Tuning an antibody against a DUF2577 protein

The starting design is an antibody Fv, a paired heavy and light chain, set against a DUF2577 domain-containing protein from Eubacteriales.

Target sequence: MQRFINTLKQISENERQAALPMTICFGKVIALSPFRVQIDQKLVLTKEFFIVKSGVSASSFKVGDVLILFRNDGGQKYLVFDKKGAL

Starting design: VH: QVQLVESGPGLVQPSQSLSITCTVSGFSLTDYAVHWVRQSPGKGLEWLGVIYFNGVTFYNAAFISRLSITKDNSKSQVFFKMNSLQPNDTAVYYCDRIDSSDDSKAYWGQGTLVTVSA VL: DVLMTQSPLSLPVSLGDQASISCRSSQTLDSPFFDTQVEWYLQKPGQSPKLLIYKVSNRSYGVPDRFSGSGSGTDFTLKISRVEAEDLGVYYCFQTNDDPLTFGGGTKLEIK

Backbone model:
């Protein structure tokens, strides 16, 4: 896990990353109480790492849902955009 | 019918390890999390940790240095291991399904008493 | 950690009385996004805990309607409108809002 944190500190970041662009990533909901979302094999985030728009309710999500997330590489926050749909 | 059954050693010597097996039936470990809780006269009910459907674990920080939870989905078994037991770890240990899509139900094993001799 | 403080520790009653049990959390459990996750359990002697109330106020399957839960913020209450002999035992509140998950210290409901 420490290696992932070090990677997030962008030891190889360029001007593109220095502009703090939002990066699309995905998270799987593994629990709703307490809220836990798995980003990758070693990273599970709790509710304080997320931003949700007003009007969005936890009833919209279920365990196993894949969330579309926008990450600010300069910060430790993830905007929950929506659930990943199926075609 | 959902059921959880704990099987443990009963008596453990100080500084030894505790191993408990939780055997589940009526549901799949690939669909539900299993939590571990203990109950002692001095400290009441304490949540110890959880293993989720995909094998991710979370532990109470007070126990993280000596606690390991694993499972075998094909055997419907969850394995609890705690190292370096002391007399104040004497408690009834439960496995339970309390994190489900149907919040109106909770399922607890009957518990297994573990005594750590003084 | 969220500390769940129950009062009273012991509650002697006569059958048919109303009983009221309080649970106070060390920080607010309210959320604009998530339902407040406070549960109440009854443990009878020699048995494992049994769920009575989930999400503050919802009765679990098969729980009589003389049990009701309420509260918000840091203050949560379980009420029993007419205590019956089968209601005797130890009541625990439990929160699953924040890590680690924590129980209250228990309230023993007993006949005086």
């Amino acid at each position: 896990m420490q290696r992932f944190i070090n990677t997030l500190k962008q030891i190889s970041e360029n001007e593109r990353q220095a502009a703090l662009p939002m990066t699309i990533c995905f998270g799987k909901v593994i629990a709703l109480s307490p809220f836990r979302v798995q980003i990758d094999q070693k990273l599970v985030l709790t509710k304080e790492f997320f931003i949700v728009k007003s009007g969005v309710s936890a009833s919209s999500f279920k365990v196993g849902d894949v969330l579309i997330l926008f990450r600010n590489d300069g910060g430790q926050k993830y905007l929950v955009f929506d659930k990943k749909g199926a075609l | 019918q959902v059921q959880l059954v704990e099987s443990g050693p009963g008596l453990v010597q100080p500084s030894q390890s505790l191993s408990i097996t939780c055997t589940v039936s009526g549901f799949s470990l690939t669909d539900y999390a299993v939590h571990w809780v203990r109950q002692s006269p001095g400290k009441g009910l304490e949540w110890l940790g959880v293993i989720y459907f995909n094998g991710v674990t979370f532990y109470n920080a007070a126990f993280i240095s000596r606690l390991s939870i694993t499972k075998d989905n094909s055997k419907s078994q969850v394995f609890f291991k705690m190292n370096s037991l002391q007399p104040n770890d004497t408690a009834v240990y439960y496995c339970d399904r309390i994190d489900s899509s149907d919040d109106s139900k909770a399922y607890w094993g009957q518990g297994t008493l573990v005594t750590v001799s003084a | 950690d969220v500390l769940m403080t129950q009062s009273p520790l012991s509650l002697p009653v006569s059958l048919g009385d109303q009983a009221s049990i309080s649970c106070r959390s060390s920080q607010t459990l309210d959320s604009p996004f998530f339902d407040t996750q406070v549960e109440w359990y009854l443990q009878k002697p020699g048995q494992s805990p049994k769920l009575l109330i989930y999400k503050v106020s919802n009765r679990s399957y098969g729980v009589p309607d003389r049990f009701s839960g309420s509260g918000s913020g840091t203050d949560f209450t379980l009420k029993i409108s007419r205590v019956e002999a089968e209601d005797l035992g130890v009541y625990y509140c439990f929160q699953t809002n924040d890590d680690p998950l924590t129980f209250g210290g228990g309230t023993k409901l007993e006949i005086k």

Numbering runs sequentially along each chain, and residues labelled heavy or light belong to the antibody. Heavy CDR-H2 lies across target I30, R36 and V44, light CDR-L1 rests against a largely hydrophobic patch around target V52 and F61, and light CDR-L3 meets target S33, P34, R36 and K47. All structures and effects here are computed predictions, judged at the interface, and none is measured.

Q: Heavy Y52 lies against target I30 and A31 and hydrogen-bonds to R36, light F33 covers the hydrophobic patch, and light D99 forms a salt bridge with target R36. What happens with heavy Y to G at position 52, light F to G at 33 and light D to E at 99?

A: The mutant scores below the start and has no reliable pose. Glycine has no side chain, so both aromatic contacts are probably forfeited.

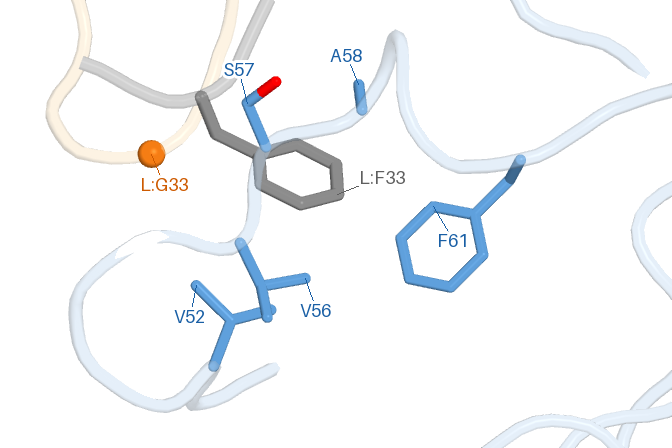
Light F to G at 33 beside target V52, V56 and F61, with old side chains gray, new ones orange and target residues blue. In every panel, a dashed line is a polar contact in that particular model; the text counts only contacts that most of the models share.

Q: Heavy F53 touches target I30 and V63, while heavy D99 grazes target A31 and S33. How does heavy F to I at 53 fare with heavy D to S at 99 and, in the patch, light F to W at 33?

A: It is predicted to bind more weakly. Its placement is uncertain, so no single mutation can be blamed.

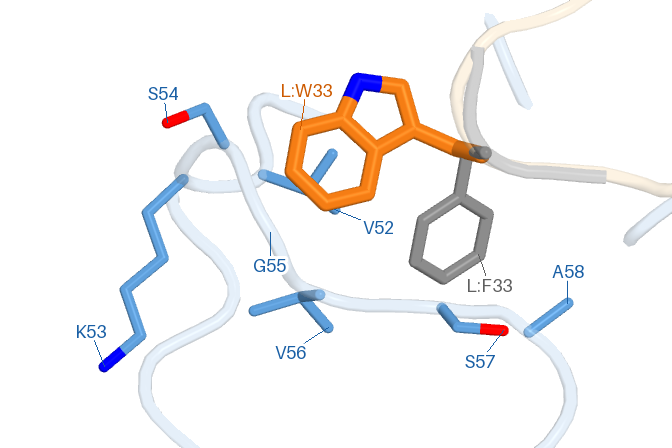
Light F to W at 33, overlaid on the earlier pose near target V52, V56 and A58.

Q: Heavy F58 rests on target R36 and V44, and light L101 on target P34. What about heavy F to E at 58 with light L to Y at 101?

A: The pair is expected to hurt, and no dependable pose emerges. Charge beside a valine, or extra bulk against the proline, may be unwelcome.

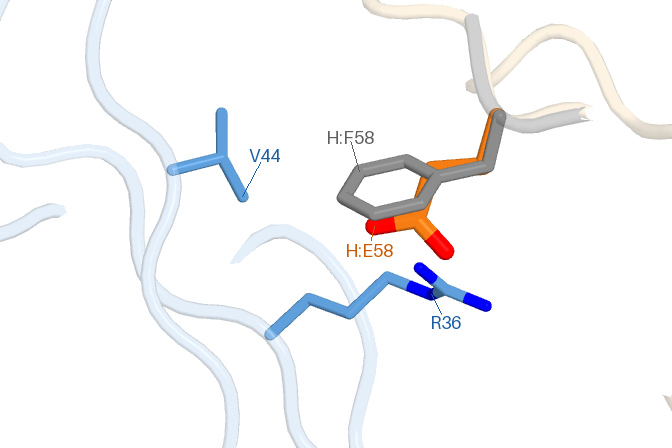
Heavy F to E at 58, overlaid on the earlier pose near target R36 and V44.

Q: Light D98 forms a salt bridge with target K47. What if light D to E at 98 accompanies heavy F to T at 58?

A: This is inferior by the score, again without a settled pose. Glutamate keeps the charge but lengthens the reach, and threonine offers less nonpolar surface; either could matter.

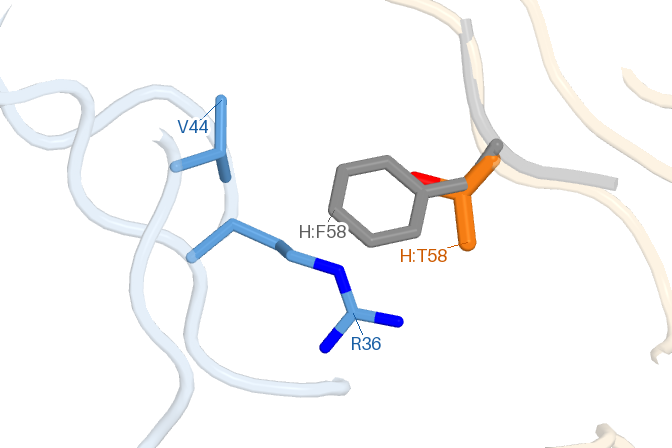
Heavy F to T at 58 beside target R36 and V44.

Q: Both heavy F53 and light F33 make hydrophobic contacts. What follows from heavy F to Y at 53 and light F to L at 33?

A: The score is about unchanged, and the start stays. Heavy Y53 keeps the same partners. Light L33 stops packing against target S57 and A58 but retains V52, V56, F61 and a backbone hydrogen bond with A58, which apparently suffices.

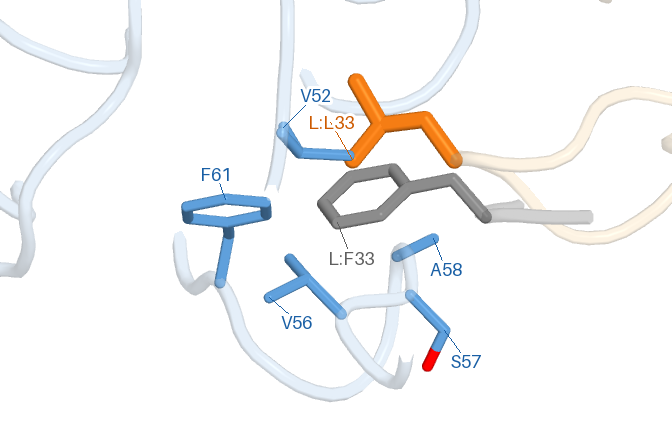
Light F to L at 33 among target V52, V56, A58 and F61.

Q: Returning to the partners of target R36 and K47, how does heavy Y to Q at 52 do with light D to E at 98?

A: It scores below the start, with no trustworthy pose to explain why. Both mutants carrying light E98 lose ground, though neither isolates it.

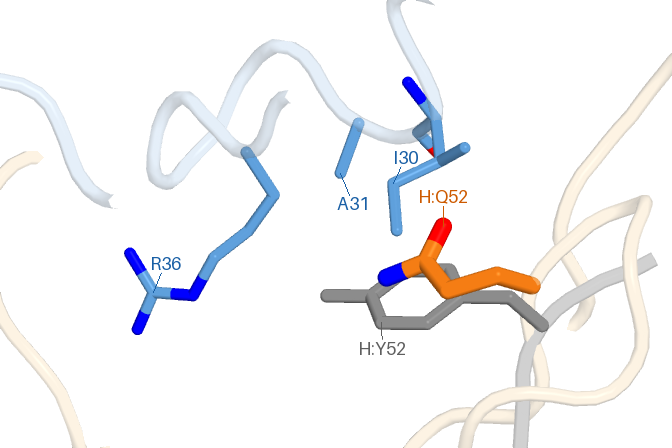
Heavy Y to Q at 52 beside target I30, A31 and R36.

Q: Light Q37 touches target S33. What comes of light Q to H at 37 with heavy Y to E at 52, next to target R36?

A: The mutant is predicted to bind far more tightly and becomes the best design so far. Heavy E52 trades the ring's packing for a salt bridge with target R36, while light H37 stays on target S33. Heavy S100 also settles against target S33, and light D99 against P34. Charge pairing is a plausible cause, though the mutations came together.

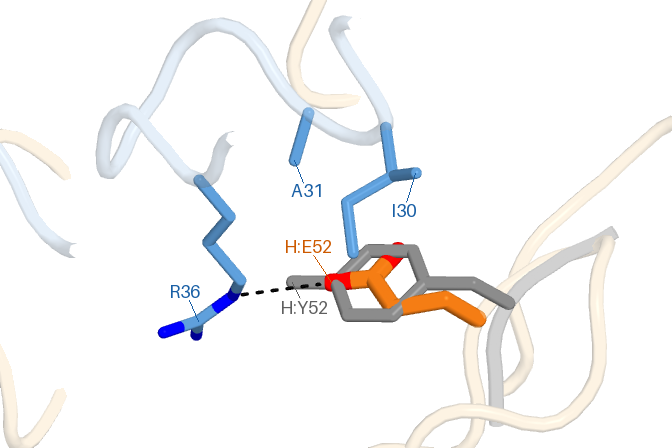
Heavy Y to E at 52 beside target I30, A31 and R36.

Q: Light T96 hydrogen-bonds to target S33, and light F33 still occupies the patch. On this new base, what do light T to H at 96 and light F to W at 33 do?

A: They are expected to help, and both are carried forward. Light W33 reaches target F35 and hydrogen-bonds to the backbone of V56, and light H96 adds a bond to the backbone of target S33. These gains seem to outweigh a lost backbone bond between light N97 and target K47.

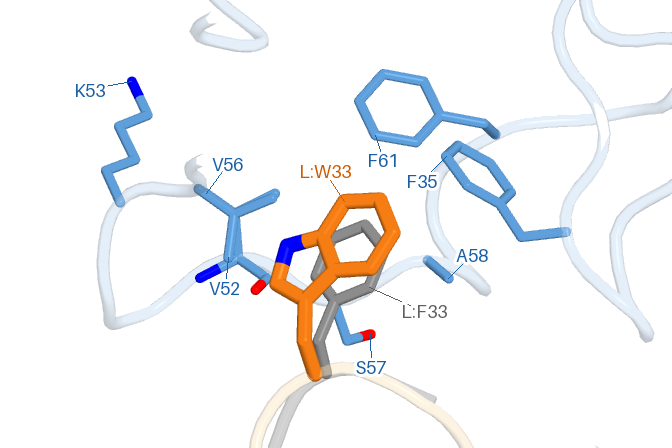
Light F to W at 33 among target F35, V52, V56 and F61.

Q: Light D35 only brushes target S59. Suppose light D to T at 35 joins heavy F to G at 58, over target R36 and V44, and light D to K at 98, opposite target K47?

A: This scores far below the best design so far. Heavy G58 and light T35 make no lasting contact, and the salt bridge to target K47 disappears. Lost packing and lysine facing lysine probably both cost.

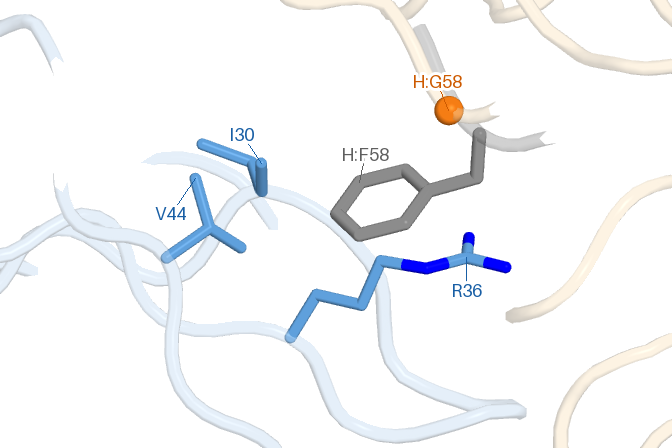
Heavy F to G at 58 near target I30, R36 and V44.

Q: Heavy S100 hydrogen-bonds to the backbone of target L32, light F34 touches target F35, K47 and A58, and light L101 sits on target P34. What about heavy S to R at 100, light F to K at 34 and light L to M at 101?

A: Weaker binding is predicted. Light M101 keeps its contact, but neither new positive residue holds the target, and light W33 loses its hydrogen bonds. Long charged side chains seem ill suited to these sites.

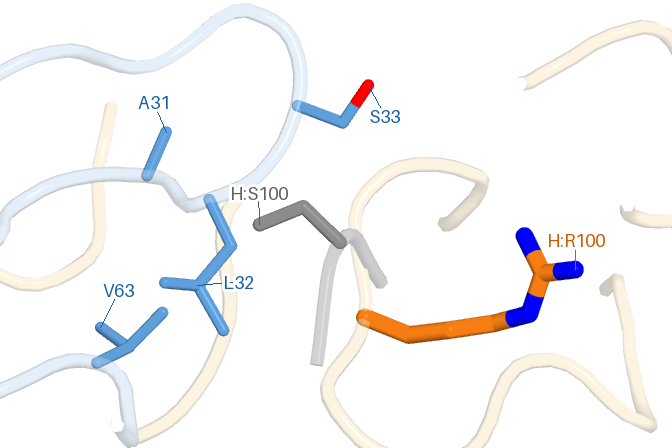
Heavy S to R at 100 near target A31, L32 and S33.

Q: Light W33 and light H96 bond to the target backbone at V56 and S33. How do light W to F at 33 and light H to S at 96 compare?

A: They are inferior by the score. Both of those bonds vanish, as does packing with target F35, although light N97 regains its bond to target K47. This suggests the nitrogen-bearing rings are useful.

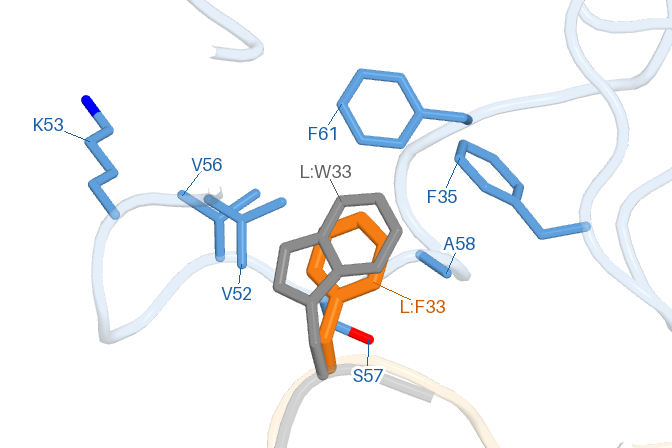
Light W to F at 33 among target F35, V52, V56 and F61.

Q: Heavy S100 meets target L32 and S33, and light D98 pairs with target K47. What happens with heavy S to Y at 100 and light D to S at 98?

A: The mutant is expected to bind more weakly. Heavy Y100 touches only target S33, and light S98 replaces the salt bridge with a hydrogen bond, probably a poorer hold on lysine.

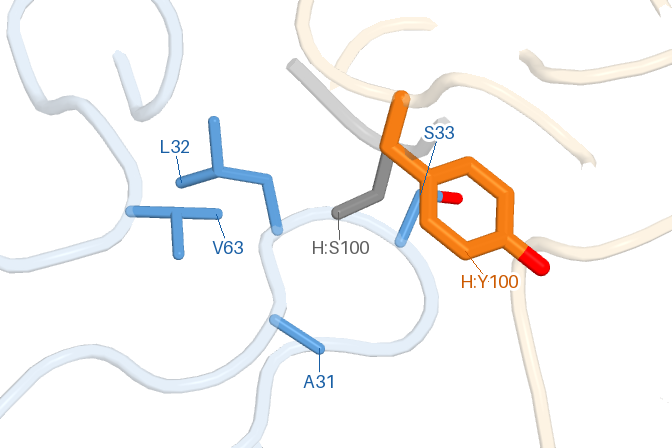
Heavy S to Y at 100 near target L32 and S33.

Q: With heavy F58 on target R36 and V44 and light H37 on target S33, what do heavy F to L at 58 and light H to F at 37 bring?

A: The score falls below the best design so far. Heavy L58 keeps only target R36. Light F37 still touches target S33, but light H96 loses a backbone bond there. These contacts leave the cause unclear.

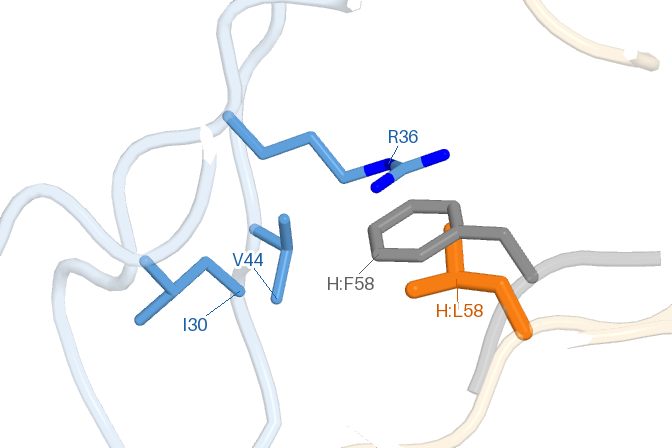
Heavy F to L at 58 near target R36 and V44.

Q: Light H37 and light H96 both meet target S33. How does light H to Y at 37 fare with light H to S at 96 and heavy F to T at 58?

A: The combination is expected to hurt. Heavy T58 hydrogen-bonds to target R36, but light S96 merely touches target S33, and heavy S100 lets go of target L32. The polar network around that loop appears to loosen.

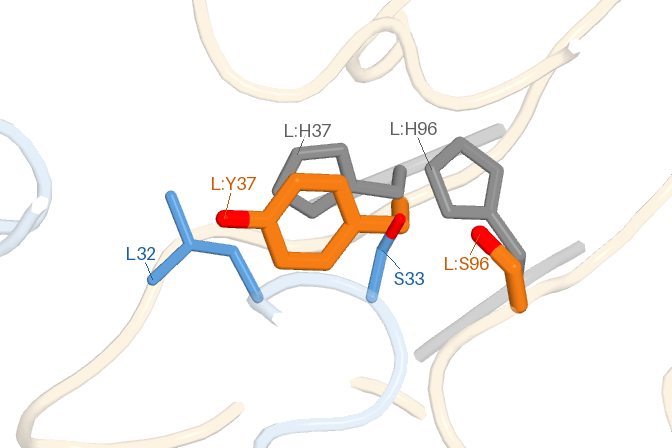
Light H to S at 96 and H to Y at 37 beside target L32 and S33.

Q: Heavy S100 and heavy S101 bond to the target backbone at L32 and V63. What about heavy S to N at 100 and S to L at 101?

A: This mutant is predicted to bind more weakly. Heavy N100 only skims the surface, and heavy L101 packs against target V63 without the bond. Small hydroxyl groups probably fit these backbone sites better.

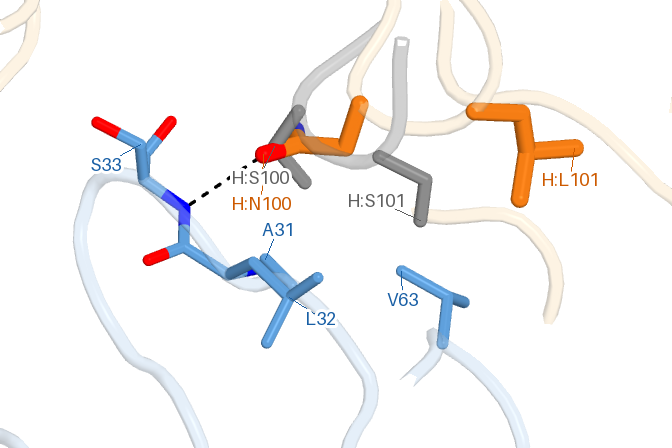
Heavy S to N at 100 and S to L at 101 near target L32, S33 and V63.

Q: Heavy F58 covers target R36 and V44, light F34 meets target F35, K47 and A58, and light N97 grazes target S33, P34 and K47. What follows from heavy F to I at 58, light F to L at 34 and light N to S at 97?

A: The mutant is superior by the score, and all three mutations are kept. Light L34 retains its partners, heavy I58 touches only target R36, and light S97 remains peripheral. Light W33 and light H96 each lose a hydrogen bond, so the contacts do not explain the gain.

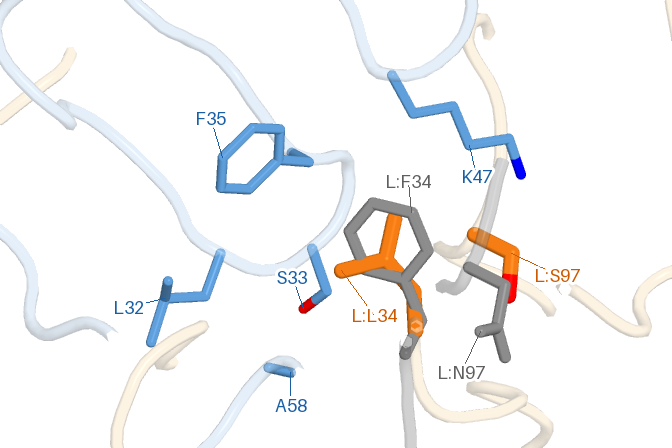
Light F to L at 34 and N to S at 97 near target S33, F35, K47 and A58.

That mutant is the best overall, with a confidently modelled interface and a score far above the start.

Final design: VH: QVQLVESGPGLVQPSQSLSITCTVSGFSLTDYAVHWVRQSPGKGLEWLGVIEFNGVTIYNAAFISRLSITKDNSKSQVFFKMNSLQPNDTAVYYCDRIDSSDDSKAYWGQGTLVTVSA VL: DVLMTQSPLSLPVSLGDQASISCRSSQTLDSPWLDTHVEWYLQKPGQSPKLLIYKVSNRSYGVPDRFSGSGSGTDFTLKISRVEAEDLGVYYCFQHSDDPLTFGGGTKLEIK

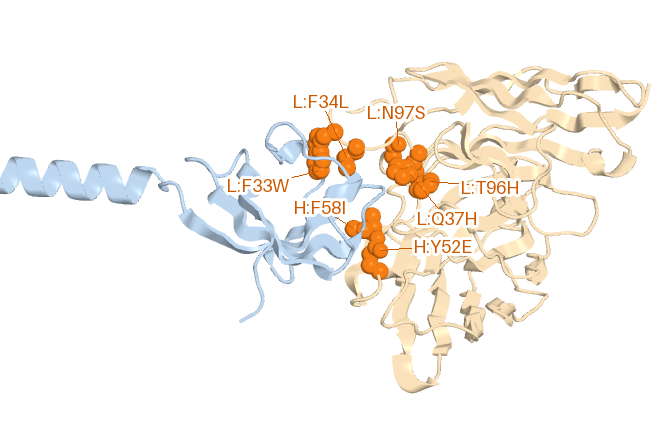
The final complex, with the target pale blue, the antibody pale orange and side chains that differ from the start as orange spheres.

The predictions favor acidic partners for the target's positive charges: heavy E52 and light D99 at R36, and light D98 at K47. They favor hydrophobic bulk at light 33 and 34, tryptophan and leucine in the best design, against target F35, V52 and F61. Around target L32 and S33, they favor serine at heavy 100 and histidines at light 37 and 96. An aromatic at heavy 53 covers target I30 and V63, with isoleucine at heavy 58 against R36. Although these mutations were only tried in combination, the predictions argue against glycine at packing positions, lysine near target K47, and larger replacements for heavy S100.